Edits to a minibinder against an IS200-like transposase domain

The starting design was a 67-residue minibinder, modelled as a short strand and two helices lying against a bacterial transposase IS200-like domain-containing protein.

Target sequence: MSQHKRTIRTLSHCFYDIKYHLVWTPKYRGKVLGADKVKSELRRIFETITKWKHWEIIELNIQEDHIHLCLLATPRDSVSYIMQILKGKSSAWMKKKIKRTHGLYEKESLWARGYFVSTIGLDEHLIRRYVKHQSHHNEVDQPSLFAKLLPK

Starting design: QDDDEDYAFVLTEKNFKEMLEQFKRIEKLLKKNLDSPENKERLEDVENLLFQLRIMRGILEEEKRKQ

A model of the two together, with the target as the first chain:
Amino acid sequence: MSQHKRTIRTLSHCFYDIKYHLVWTPKYRGKVLGADKVKSELRRIFETITKWKHWEIIELNIQEDHIHLCLLATPRDSVSYIMQILKGKSSAWMKKKIKRTHGLYEKESLWARGYFVSTIGLDEHLIRRYVKHQSHHNEVDQPSLFAKLLPK
Amino acid sequence: QDDDEDYAFVLTEKNFKEMLEQFKRIEKLLKKNLDSPENKERLEDVENLLFQLRIMRGILEEEKRKQ
């Protein structure tokens, strides 16, 4: 149990009120999240994951064709890691629950590739610096990401 | 595995216009080059990102209004 070893994160003198606004969508921009049962199950899944990871949901809006999540996180968890966990686990869990009613997602991730992140409401300069320094294995600069979308 | 990486776009008040312009430029180029399945898949990704960008714009404008 090494969770308490990183109290040194306070030595950066950063505010720990880091709020991310995250937006992502189902594959094909499908309007597949509209049913109340789907929305309540997704909310339960995100609440379970965020409690497990010690992230806090400030606001969660599940629309039929997109998700907006306002999440309090710690500097130790990269945005890429957060999204890998949220997208990956929610897709796997929902496939178990909706397999017999929505067969379209049995072979694929529920989610489209790509997400947006912003820190509006807090010091933009601090969060941009933090996101850039979390570049070990998850962060790619944005001009490089645009290049991946260009035609071959 | 390199093709499975998620696209993470950091949106700020200052870079929104540039980001929209870049996605629209790429969208136009992809629409002129749909002769490969890979370009069709990339076009779908860009369309999804444009959709997400419009949603985030609304969120950021509302949050700025609250400040």

The binder's strand paired backbone to backbone with target Y115 and V117. Its first helix lay along the target's C-terminal stretch, from F146 to P151, and its second crossed the target's sheet near H21, V23 and F116. All structures and outcomes here were computed, and no affinity was measured. Each candidate was made from, and compared with, the best design so far, called the parent. Edited positions always belong to the binder.

(1) D6→T changed the loop before the strand, where the aspartate formed a salt bridge with target K87, hydrogen-bonded to the G114 backbone and rested on Y115. The predicted result was, in a word, worse. The candidate could not be placed reliably on the target. Threonine carries no charge, so loss of the salt bridge was a plausible cause. The starting design remained the parent.

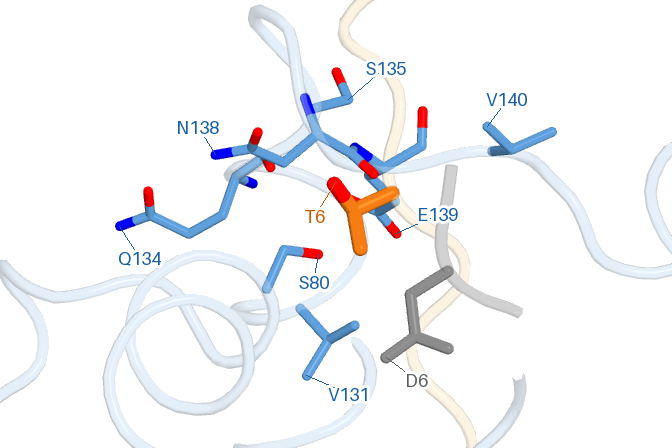
D6→T overlaid on the parent's pose near target S80, V131 and N138, with the old side chain gray, the new one orange and target residues blue. Dashes in these pictures mark polar contacts in a single prediction; the discussion ignores those that don't recur across predictions.

(2) F9→M + E44→W altered a strand residue packed against target F116, L145 and F146, and a second-helix residue that grazed target Y28 and R29. The variant was predicted to bind less avidly than the parent and was dropped. It had no dependable pose. Flexible methionine may have filled the hydrophobic site less well than a ring, although the tryptophan could also have been responsible.

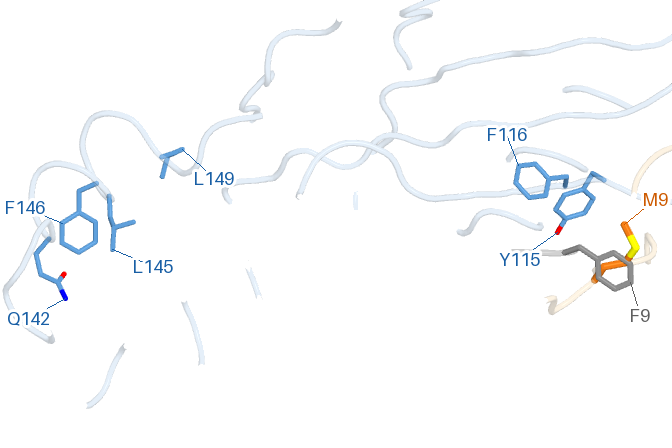
F9→M beside target F116, L145 and F146.

(3) V46→Y + N48→L replaced second-helix residues that touched target L149 and A112, respectively. Per the model, the pair probably impaired recognition, and it was not kept. The binder's position became uncertain. Tyrosine may have been too large for the valine's space, or leucine unsuited to a partly polar edge, but the effects were not separated.

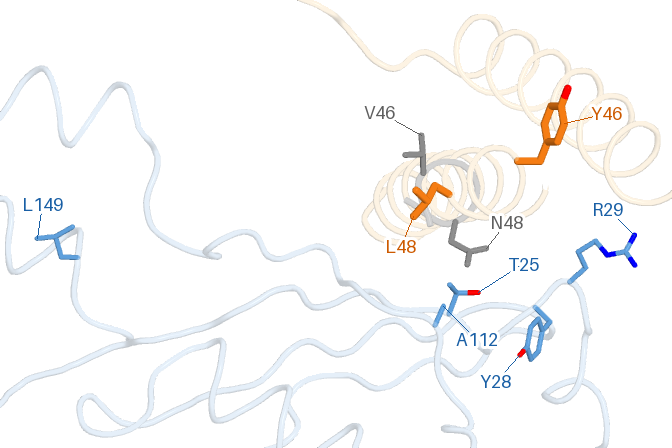
V46→Y and N48→L near target R29, A112 and L149.

(4) M19→V + L53→H changed a first-helix residue that met target F116 and F146, and a second-helix residue that also met F116. The pair seemed to help predicted binding greatly and became the parent. V19 touched only F146, while H53 stayed against F116. The binder's strand gained packing, F9 with target Q142 and V10 with target E124 and I127, as some contacts with the target's tail were lost. The new side chains may have let the strand settle more closely, though neither edit could be credited alone.

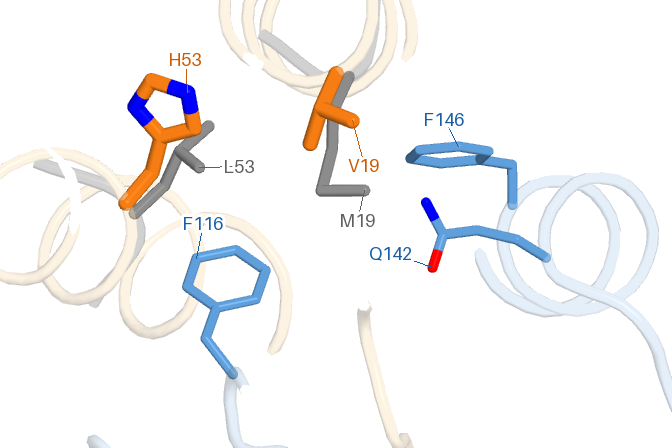
M19→V and L53→H with target F116, Q142 and F146.

(5) N15→D + F23→L fell in the first helix, where N15 hydrogen-bonded to target E124 and F23 packed against target F116, F146 and L149. The prediction, in short, was worse, and the parent stood. D15 formed a salt bridge with target R128 but sat close to the like charge of E124, while L23 touched only F146. Repulsion was a plausible cost, although this candidate alone could not assign the loss.

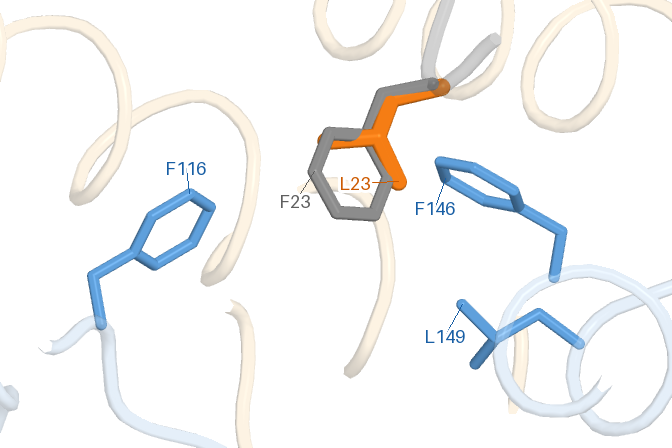
F23→L with target F116, F146 and L149.

(6) F23→Y + Q67→L added a hydroxyl to the same ring and replaced the binder's last residue, which brushed target I120. The variant was expected to bind far less avidly than the parent and was discarded. Y23 kept F116 and F146 but lost L149, binder F9 lost target F146, and L67 made no lasting contact. A hydroxyl in this hydrophobic cluster may have disturbed the packing, though the terminal edit was not excluded.

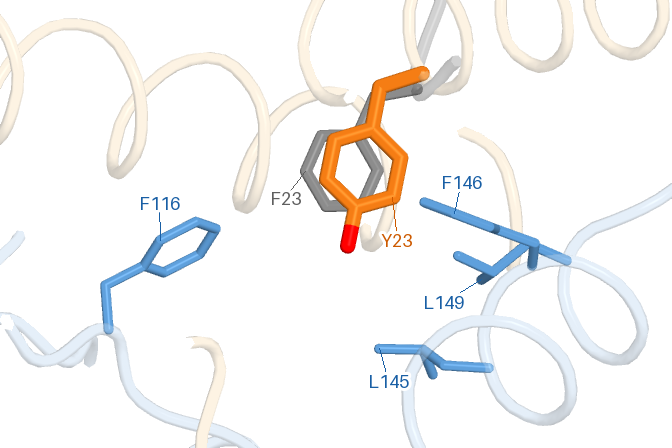
F23→Y among target F116, L145, F146 and L149.

(7) D6→G + Y7→S removed the aspartate paired with target K87 and the strand tyrosine that lay against target R113, G114 and L149. According to the model, recognition was probably impaired severely, so neither edit was retained. G6 only skimmed target S80 and Y115. S7 kept its backbone pairing with Y115 but none of the ring's packing, suggesting that strand pairing could not make up for the missing side chains.

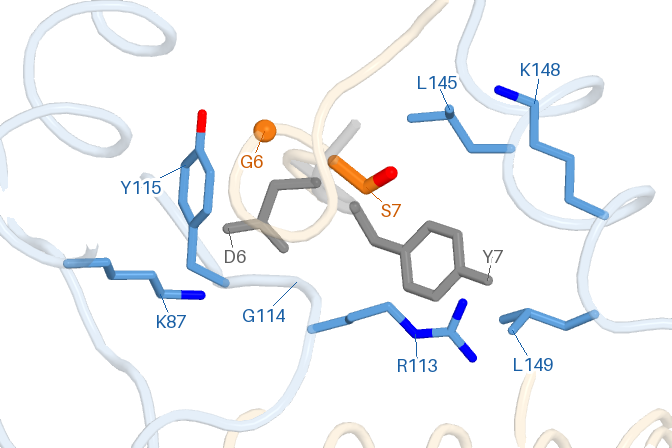
D6→G and Y7→S near target K87, R113, Y115 and L149.

(8) V19→W + Q52→L changed the valine on target F146 and a second-helix glutamine that hydrogen-bonded to target T25 while packing against V23, W24 and F116. The pair appeared to hurt predicted binding badly and was set aside. W19 reached target Q142, and L52 kept the packing without the hydrogen bond. The strand lost the contacts gained in candidate 4, so the tryptophan may have crowded it, although the missing polar bond could also have mattered.

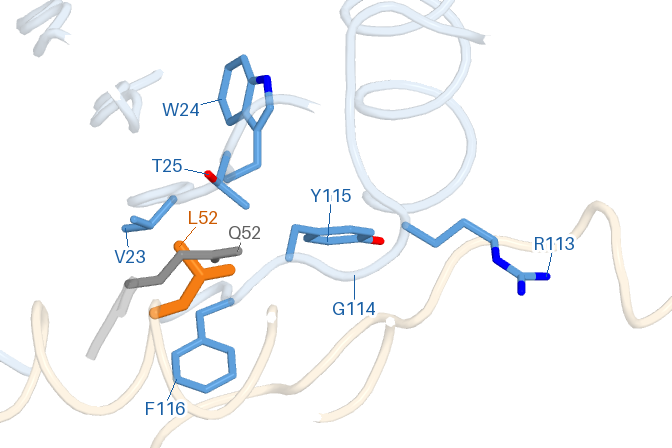
Q52→L against target V23, W24, T25 and F116.

(9) Q67→Y replaced the terminal glutamine, which had only fleeting contact with target I120. The predicted effect was, in a word, neutral, and the parent was unchanged. The tyrosine made similarly slight contact with target K19. This end of the binder probably lay too far toward the rim for a ring to add useful packing.

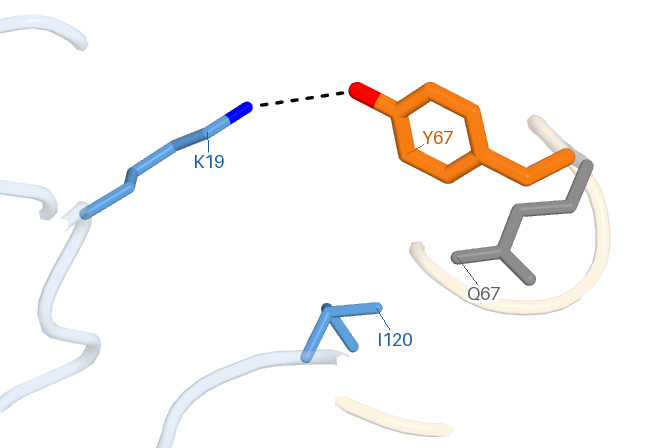
Q67→Y near target K19 and I120.

(10) L11→R + L30→I altered a strand residue whose backbone bonded to target V117 and S118, and a first-helix residue resting on target P151. The variant was likely, by prediction, to bind much less avidly than the parent and was not pursued. No reliable complex emerged. A charge beside the hydrophobic center seemed the more disruptive change, but β-branched isoleucine might also have unsettled the helix.

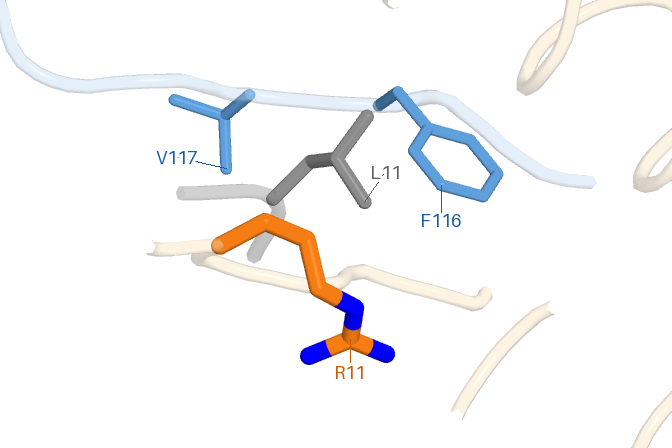
L11→R beside target F116 and V117.

(11) E44→D shortened a second-helix side chain that hardly touched target Y28. Per the model, it probably impaired recognition greatly, and the glutamate was retained. The model could not settle on a pose. The parent's contacts did not explain so large a loss, although aspartate's lower tendency to form helices may have contributed.

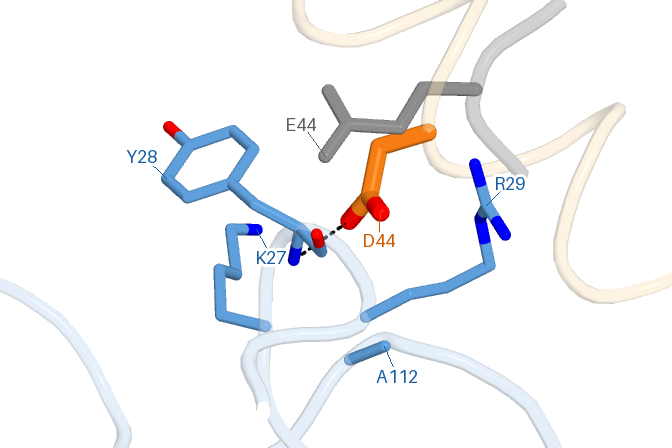
E44→D near target K27, Y28 and R29.

(12) A8→G + E27→R changed a strand alanine packed on target Y115 and a first-helix glutamate with no persistent target contact. The pair seemed neutral for predicted binding and was not carried forward. G8 touched Y115 only lightly, and R27 stayed clear of the target. The alanine's methyl group probably contributed little, unless a new salt bridge between binder E5 and target K148 offset its loss.

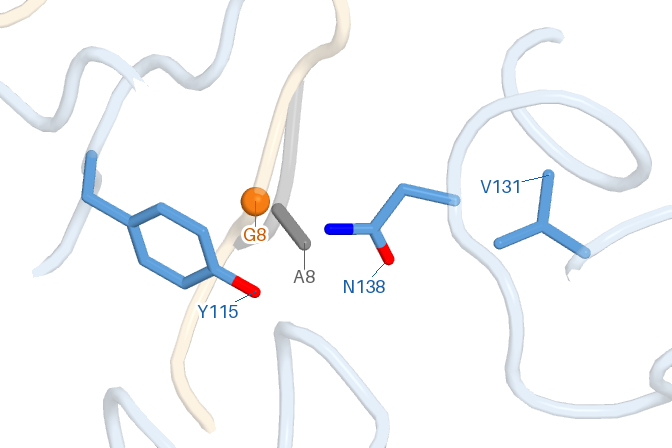
A8→G near target Y115, V131 and N138.

(13) F9→S removed the strand ring that sat among target F116, Q142, L145 and F146. The predicted outcome was, put briefly, much worse, and F9 stayed. The candidate had no trustworthy placement. A small polar side chain would leave this hydrophobic site empty, and the single edit supported a role for the ring that candidate 2 had only suggested.

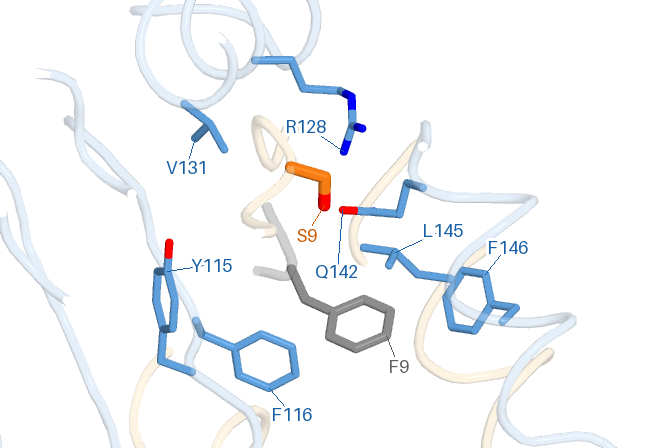
F9→S overlaid on the parent's pose among target F116, Q142, L145 and F146.

(14) N15→D + R42→W replaced the asparagine bonded to target E124 and a second-helix arginine that hydrogen-bonded to the target's K148 backbone and lay against L149 and K152. The variant was predicted to bind far less avidly than the parent and was dropped. Its pose was unresolved. Tryptophan probably could not reproduce the arginine's hold on the tail, and the acid at position 15 may have added to the loss.

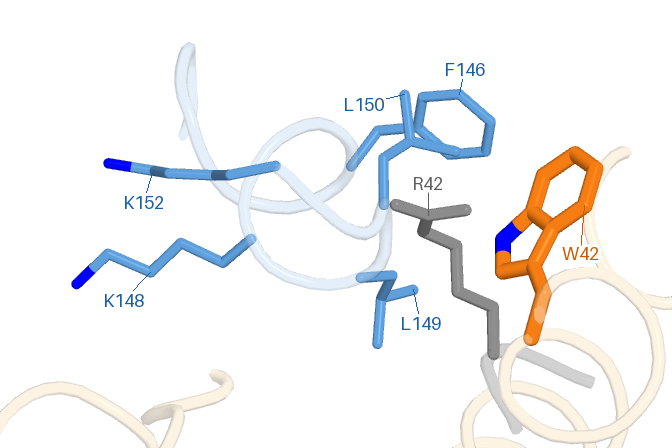
R42→W near target K148, L149, L150 and K152.

(15) N15→E + E44→D again changed the partner of target E124, together with the glutamate at the edge of target Y28. In the model, recognition was probably much impaired, and the parent stood. E15 and D44 formed salt bridges with target R128 and R29, respectively, but binder V10 lost its packing on target E124, I127 and R128. The new ion pairs apparently did not compensate. Because E44→D had fared very poorly alone, the effect of E15 remained unclear.

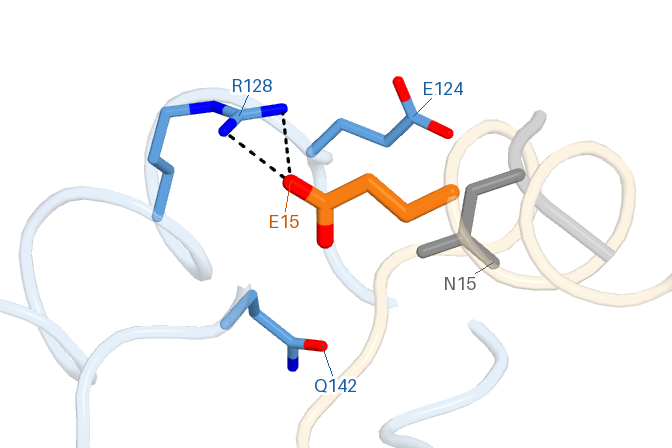
N15→E with target E124, R128 and Q142.

(16) F23→L alone replaced the first-helix ring packed against target F116, F146 and L149. The edit seemed to help predicted binding and gave a new parent. L23 touched only F146, while binder V19 gained contact with target F116. The smaller nonpolar side chain may have let the cluster pack more comfortably. This result also pointed to N15→D as the source of the loss in candidate 5.

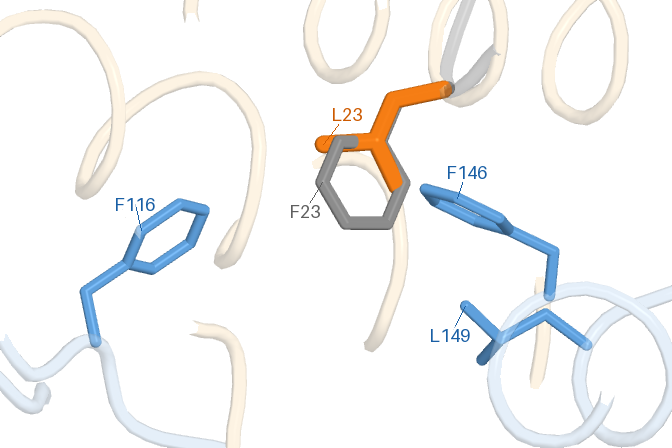
F23→L beside target F116, F146 and L149.

(17) Y7→E + L29→F changed the strand tyrosine lying on target R113, G114, K148 and L149, and a first-helix leucine on target P151. In sum, the prediction was far worse, and the edits were not kept. No convincing pose was found. Despite the positive charges nearby, glutamate probably could not replace the ring's broad packing surface, though the added bulk at position 29 may have shared the blame.

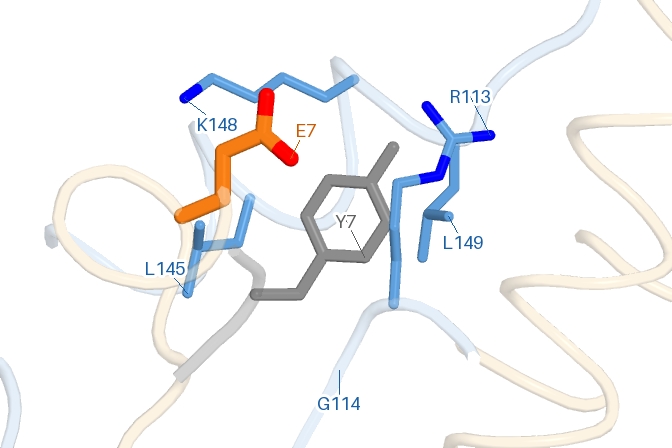
Y7→E overlaid on the parent's pose near target R113, K148 and L149.

The best design overall was candidate 16, carrying M19→V + L53→H + F23→L. Its interface was modelled with confidence, and its predicted binding was far better than that of the start.

Final design: QDDDEDYAFVLTEKNFKEVLEQLKRIEKLLKKNLDSPENKERLEDVENLLFQHRIMRGILEEEKRKQ

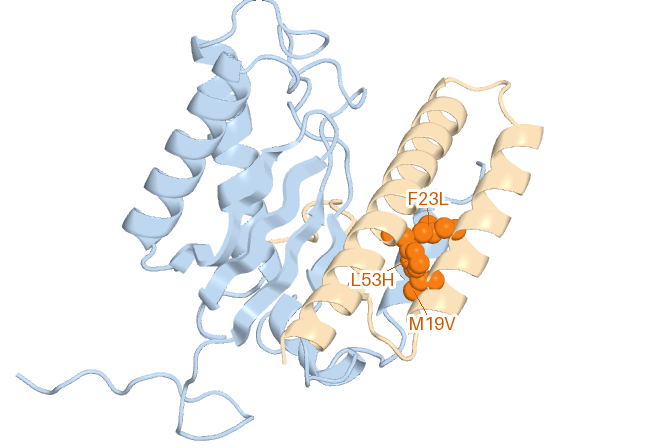
The whole final complex, with the target pale blue, the binder pale orange and the side chains that differ from the start as orange spheres.

The predictions favored a binder that paired its strand with target Y115 and V117 and enclosed the hydrophobic patch of F116, L145, F146 and L149. On the strand, they favored phenylalanine at binder position 9 and, on evidence from paired edits, tyrosine at 7 and leucine at 11. Beside the patch they favored modest nonpolar side chains, valine at 19 and leucine at 23, with histidine at 53, although the valine and histidine were tested only together.

Around this center, the predictions favored keeping binder D6 opposite target K87, a neutral N15 beside target E124, and glutamate rather than aspartate at 44. Binder R42 on the target's tail and Q52 near target T25 also appeared worth keeping, with less certainty. Binder positions 8, 27 and 67 tolerated some change without predicted gain. The changes to avoid were stripping the strand's rings, placing an acid beside target E124 and, more tentatively, adding bulk at binder positions 19, 23 or 46.